How does a small protein hold on to a surface that is mostly oily, with only a few charges at its edges? That is the problem posed by this site on a DinB superfamily protein from Planctomycetota, where helices and loops present aliphatic and aromatic side chains beside arginine and aspartate. A binder has to cover the hydrophobic parts while accommodating the polar ones. All structures and binding outcomes here are computed, and none has been measured.

The target sequence: MAASAKRSLDFHTSDEVVAEIQRLRSGGYSRTKNWNLTQVCEHLTATMSGGMDGFGFRLPWILRATIIKWIFNRMLKTRKMSSGPTMDRLKPKSDGADDDDAIIDACIATIERAHAFQGPIEKYPFLNELKVEDWQQFMWMHAGHHLGFLIPKEANVESV

The starting minibinder: QSEDAKQAFRAFFAAAENNGDDLAEFLKSFDPKTLKFLKRVFASFNYDNEAVKIVAELLKSELQ

Modelled complex:
């Protein structure tokens, strides 16, 4: 049987992201790639926490000021992300065999913290300046990208 | 370039693969010295994906 296709999820609010995580957790899902919901949540938590708390490194200034700034602003307009490698320190730690409610709950709490975060975003690796609103939108886009690989089993449409 | 910076470069440009349209017009706004520096810095990451190839070719052609 062929695997289900990745979904295109375009989240503009933290509530949309949380609702999808809860839908997948309560209704069950299948995956089109290796990560289960818990592993996705670990990665989203690490990425959002890095933005709020600091990553501790930056790309060269000229890239942040020119090519990356231009492309980042383009990504915010197109709302599209492609698959690619993950930084080692942002990879999930769990083995992906079973979901862990505590890890999923911690991700939801981190999403809520990111929503309430007023900035400033300090020394982001990719940009010289980053408005918190743009960072939040990038985080919701990033969540949609990874959650899109999880396909809800709600072809059983009775889960509410 | 630190290992974190290399990994972040790879992750960003992979994520951005389909977002390079009209980058050529932006690059034309820079003087040749800036483009030469950009090309050198960009090449130092030694990563090969579609978005990086597009940017690398544009930087090469704008120096011609």
């Amino acid at each position: 049987m062929a695997a289900s296709a990745k979904r295109s999820l375009d989240f503009h609010t933290s509530d949309e992201v949380v609702a999808e995580i809860q839908r997948l957790r309560s209704g069950g899902y299948s995956r089109t790639k290796n990560w289960n919901l818990t592993q996705v949540c670990e990665h989203l938590t690490a990425t959002m926490s890095g933005g709020m708390d600091g990553f501790g490194f930056r790309l060269p200034w000229i890239l942040r000021a020119t090519i990356i700034k231009w492309i980042f602003n383009r990504m915010l307009k197109t709302r599209k992300m492609s698959s690619g490698p993950t930084m080692d320190r942002l990879k999930p730690k769990s083995d992906g065999a079973d979901d862990d409610d505590a890890i999923i709950d911690a991700c939801i709490a981190t999403i809520e913290r990111a929503h309430a975060f007023q900035g400033p975003i300090e020394k982001y690796p990719f940009l010289n300046e980053l408005k918190v609103e743009d960072w939040q939108q990038f985080m919701w886009m990033h969540a949609g990208h990874h959650l899109g690989f999880l396909i809800p089993k709600e072809a059983n449409v009775e889960s509410v | 370039q630190s290992e974190d910076a290399k990994q972040a470069f790879r992750a960003f440009f992979a994520a951005a693969e389909n977002n390079g349209d009209d980058l050529a017009e932006f690059l034309k706004s820079f003087d040749p010295k800036t483009l030469k520096f950009l090309k050198r810095v960009f090449a130092s990451f030694n990563y090969d994906n579609e978005a990086v190839k597009i940017v690398a070719e544009l930087l090469k052609s704008e120096l011609q």

Each mutant is compared with the parent sequence, the best design so far. Mutations are always in the binder, and every residue mentioned from position 57 upward belongs to the target.

Would V41F hurt the binder's grip on the target?

Result: Yes, predicted binding weakens sharply. V41, in the binder's third helix, rests against target P60, I62 and L63. Phenylalanine loses I62, and nearby binder F45 loses L59 and P60. The ring is probably too bulky for this spot and disturbs its neighbours.

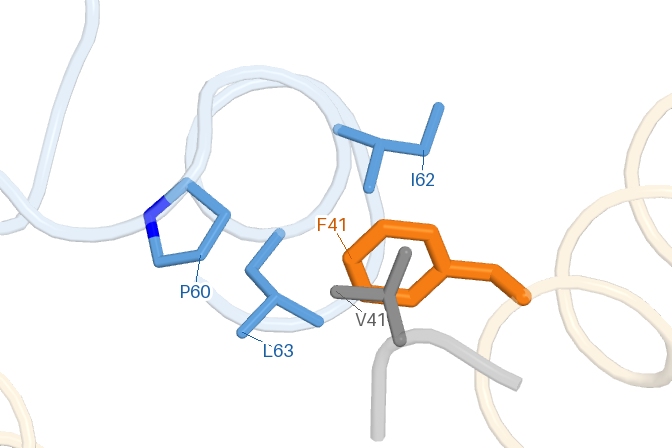
V41F beside target P60, I62 and L63, with the old side chain gray, the new one orange and the target's residues blue. In every panel, a dashed line is a polar contact in that particular model; only those that persist from model to model count as bonds in the text.

Which direction does the affinity move with D22E?

Result: Downward, in the prediction. D22, in the second helix, lies against target W70. The longer glutamate keeps that contact and reaches R74 for a salt bridge, but binder A15 loses its backbone hydrogen bond to S82 and other packing along the first helix shifts. The new charge pair apparently does not repay those changes.

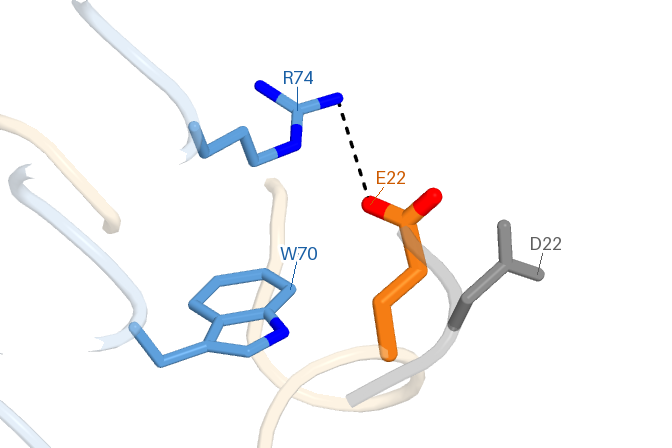
D22E with target W70 and R74.

A quick check on V41W: gain, loss or wash?

Result: A large predicted loss. Tryptophan, like phenylalanine, touches target P60 and L63 but misses I62, and binder L38 loses I62 as well. Binder F9 and F12 find new contacts, yet crowding at position 41 seems to matter more.

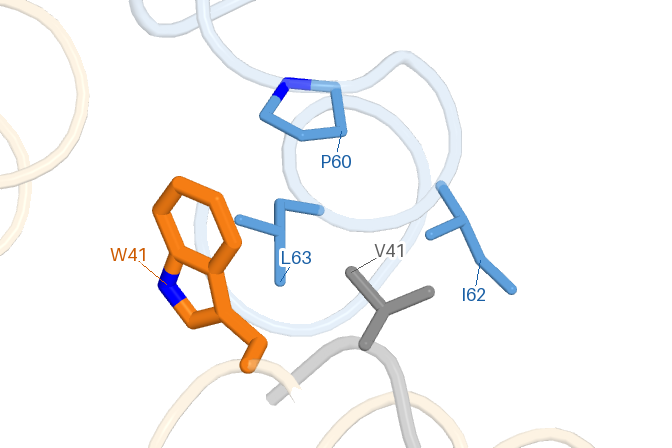
V41W with target P60, I62 and L63.

Is there any binding benefit from N19D?

Result: None; it is predicted to be a serious liability. N19, in the loop after the first helix, touches target R74 and M75 and hydrogen-bonds to T78 and the K80 backbone. Aspartate instead sits against W70 and R74, forming a salt bridge with the latter. Its side chain cannot donate hydrogen bonds as the amide can. Both of N19's bonds disappear, as do those from binder A15 and N18 to S82, which plausibly explains the cost.

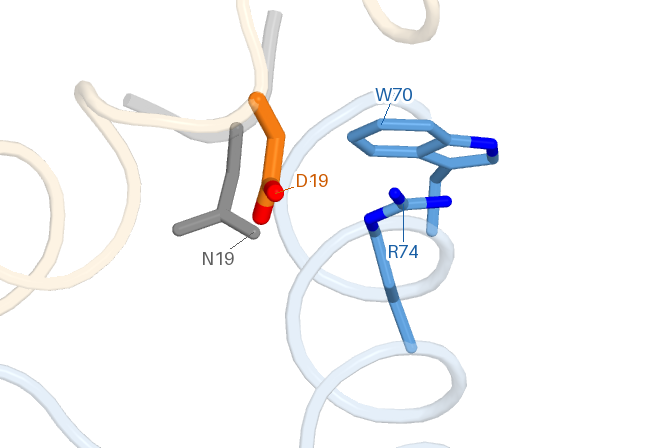
N19D with target W70 and R74, the old binder laid onto the new pose.

Is N19D/F37Y worth synthesizing if the goal is tighter binding?

Result: Yes, it is predicted to bind better. D19 again trades hydrogen bonds for the salt bridge to target R74. In the third helix, F37 touches only I62, whereas tyrosine also reaches W61, whose ring suits an aromatic partner. Since N19D alone fares badly, F37Y appears to make the difference, though it is never tried alone and the two may cooperate. Both mutations enter the parent sequence.

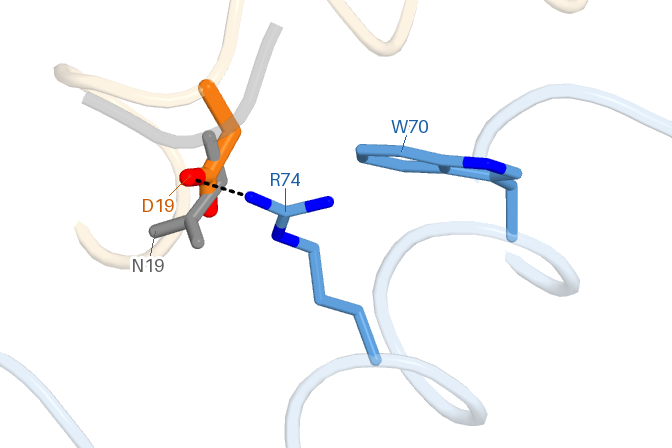
N19D with target W70 and R74, the old binder laid onto the new pose.

Would F12Y/F45V loosen the binder's hold?

Result: Yes, the modelled binding is weaker. In the first helix, Y12 keeps phenylalanine's contacts with target I68, I71, M75 and F126, but brings a hydroxyl into oily surroundings. In the loop after the third helix, V45 no longer reaches P60 and L63 as F45 does. Either mutation could be responsible.

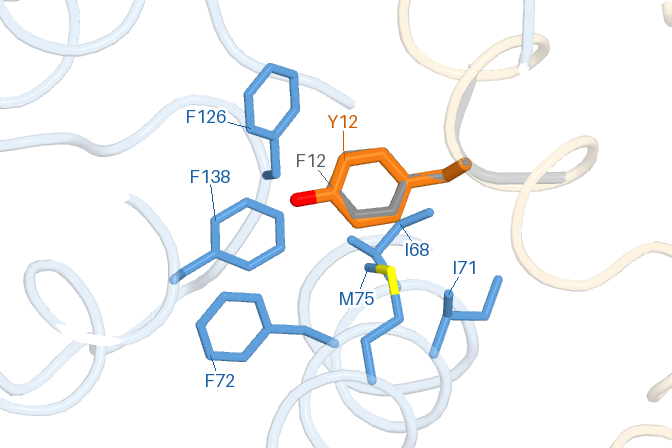
F12Y with target I68, I71, F72, M75, F126 and F138.

Which way does affinity go with V41L?

Result: Down, according to the prediction. Leucine keeps target P60 and I62 but loses L63, and binder F26 comes away from T66. All three larger replacements give up one of valine's partners, suggesting that its compact shape matters here. The parent sequence keeps V41.

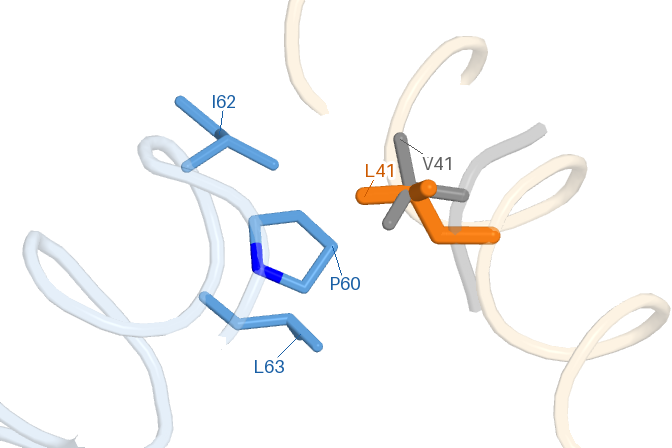
V41L with target P60, I62 and L63.

Is F26W a gain, a loss or a wash?

Result: A predicted wash. In the second helix, either ring lies against target T66 and W70, and no other contacts change. There seems to be room for the larger ring but nothing more for it to grip, and F26 stays.

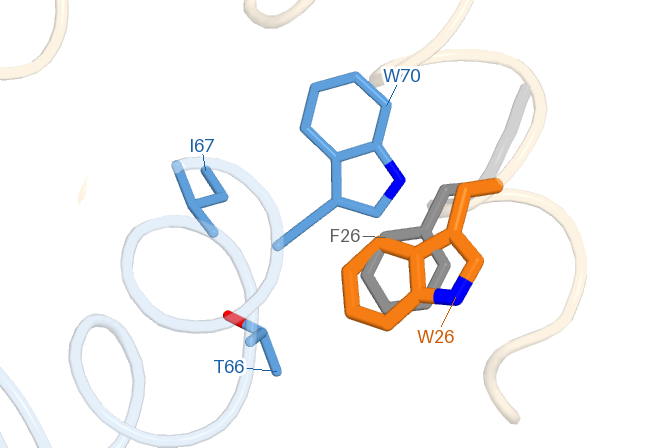
F26W with target T66, I67 and W70.

Does F12Y/D19K bring any binding benefit?

Result: None; computed binding is much worse. Y12 keeps the old contacts and adds target F72 and F138. K19 only grazes W70, and the salt bridge to R74 is gone. A positive charge near that arginine is a plausible cause, but both mutants carrying F12Y fall behind, so the blame cannot be assigned.

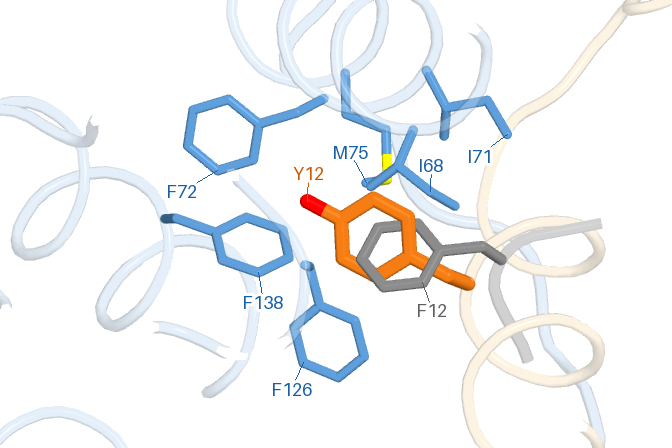
F12Y with target I68, I71, F72, M75, F126 and F138.

Would F13L be worth making for a tighter grip?

Result: No, it is expected to bind worse. F13, in the first helix, presses against target I67, which leucine hardly reaches. Binder F9 picks up I67 and I68, while A8 loses L59. The smaller side chain probably leaves this hydrophobic patch less well covered.

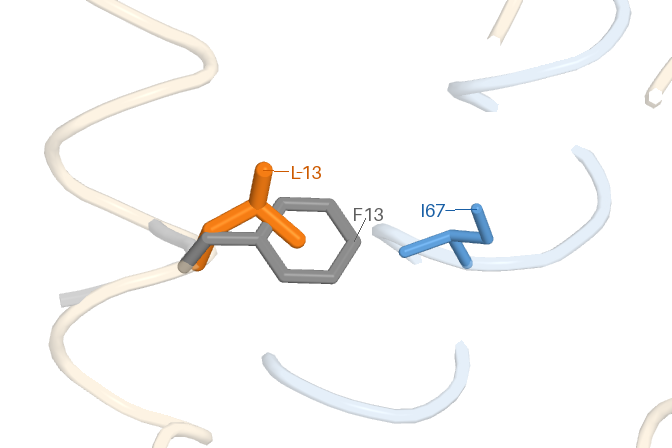
F13L with target I67.

Would A11K/F26E weaken the hold on the target?

Result: Yes, drastically, in the prediction. In the parent sequence, A11 of the first helix just brushes target P85, while F26 covers T66 and W70. The mutant cannot be placed reliably, so its contacts are unknown. Replacing an interface ring with a charge is likely costly, but the lysine may contribute too.

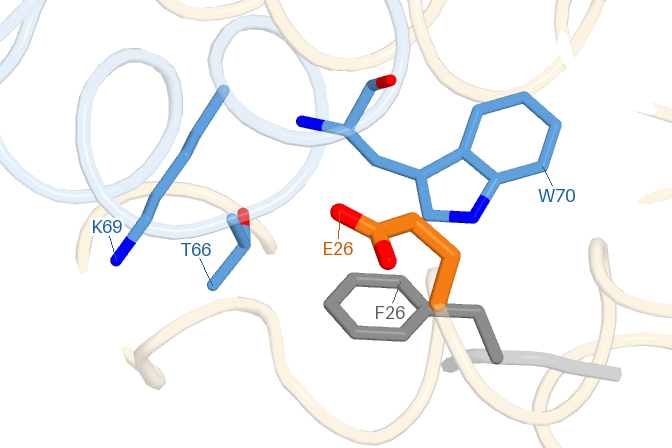
F26E with target T66, K69 and W70, the mutant laid onto the earlier design's pose.

In which direction does F45Y move the affinity?

Result: Upward, as modelled. Tyrosine keeps the ring against target P60 and L63, while binder F9 loses L63 and F26 loses T66. The contacts do not explain the gain; perhaps a hydroxyl suits this edge of the interface, where it could face water. F45Y joins the parent sequence.

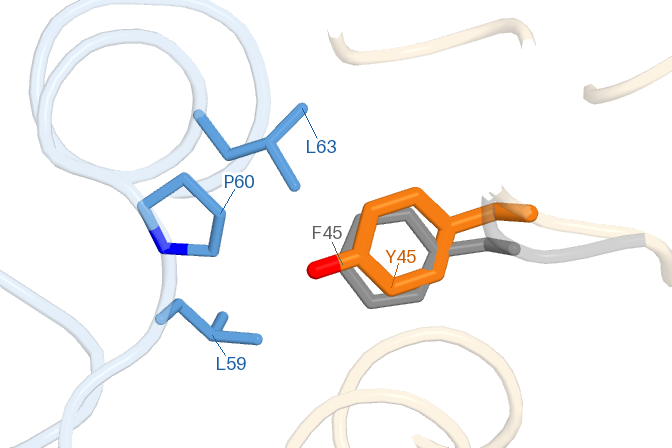
F45Y with target L59, P60 and L63.

What about D4Y: gain, loss or wash?

Result: A heavy predicted loss. D4, early in the first helix, touches target F57 and M87 and forms a salt bridge with R89. Tyrosine touches all three but has no charge to offer the arginine. With no other contacts changing, the missing salt bridge is the likeliest cause.

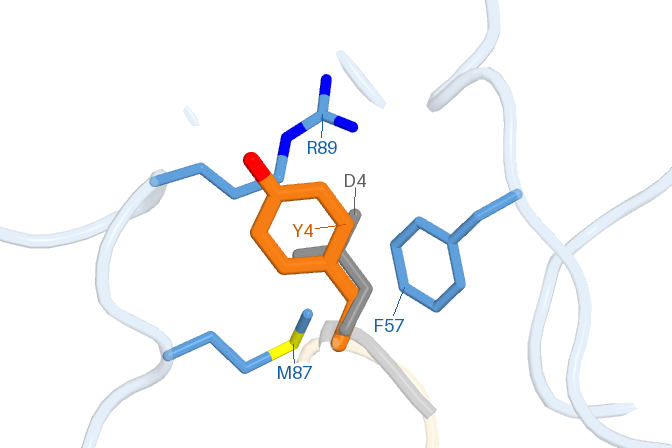
D4Y with target F57, M87 and R89.

Is there any benefit to binding from K39V/Y45L?

Result: None; the pair is predicted to be a major liability. Position 39, in the third helix, makes no lasting target contact as lysine or valine. L45 only skims target P60 and L63, where tyrosine sits firmly. This echoes the mutant carrying F45V and suggests that the ring is needed, although valine at 39 could also destabilize its helix.

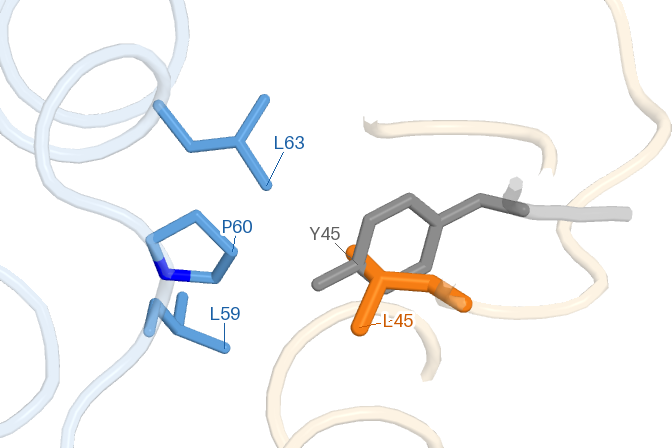
Y45L with target L59, P60 and L63.

Does D4E/D22F merit synthesis as a tighter binder?

Result: No, it is predicted to bind far worse. In the parent sequence, D4 pairs with target R89, and D22 now pairs with R74 while touching W70. No trustworthy bound structure emerges for the mutant. Phenylalanine cannot form the salt bridge at 22, and glutamate may misplace the charge at 4, but the effects cannot be separated.

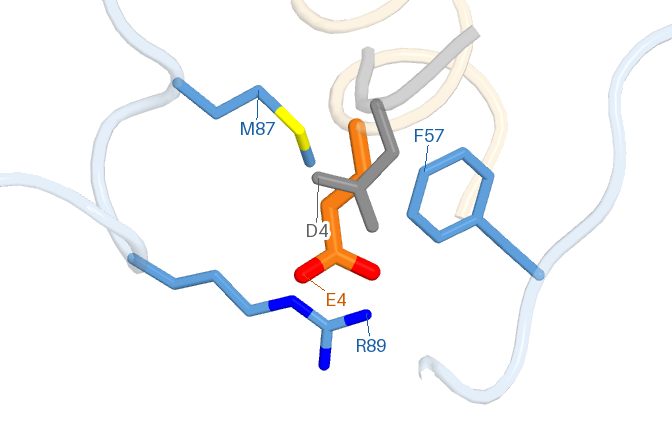
D4E with target F57, M87 and R89.

Would L23Q/F26Y hurt the binder's grip?

Result: Yes, modelled binding falls steeply. In the second helix, Q23 keeps leucine's contacts with target I67 and W70, but sets a polar amide against them. Y26 keeps W70, adds T66 and I67, and hydrogen-bonds to the T66 backbone. Meanwhile, binder D19 loses its packing against W70 and R74. Burying polar groups may cost more than the new contacts return, though neither mutation is tested alone.

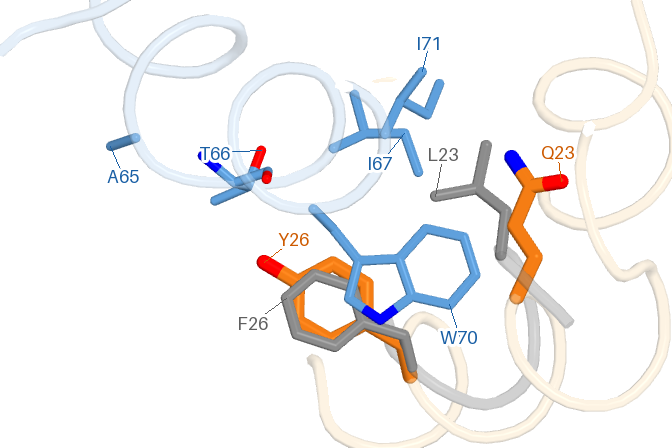
L23Q/F26Y with target A65, T66, I67, W70 and I71.

The best design overall carries N19D/F37Y/F45Y. It is predicted to bind better than the starting minibinder, with a confidently modelled interface.

Its sequence: QSEDAKQAFRAFFAAAENDGDDLAEFLKSFDPKTLKYLKRVFASYNYDNEAVKIVAELLKSELQ

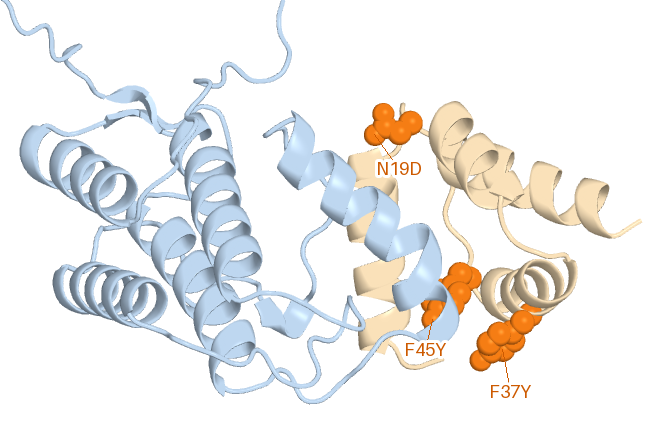
The whole final complex, with the target pale blue, the binder pale orange and the side chains that differ from the start as orange spheres.

So what does this target want from a binder? The predictions favor a well-fitted hydrophobic face. Around target P60 to L63, that means a compact valine at binder position 41, flanked by tyrosines at 37 and 45. Along the target helix from I67 to M75, they favor keeping F12, F13 and L23, with phenylalanine or tryptophan at 26 against W70.

At the edges, the predictions favor acids facing the target's arginines: D4 for R89, and D19 and D22 for R74, with D19 favored only in the company of Y37. They argue against enlarging position 41, shrinking the ring at 13 or removing the charge at 4. Less certainly, because the evidence comes from double mutants, they discourage losing the ring at 45, placing a positive charge at 19 and putting polar groups into the oily centre.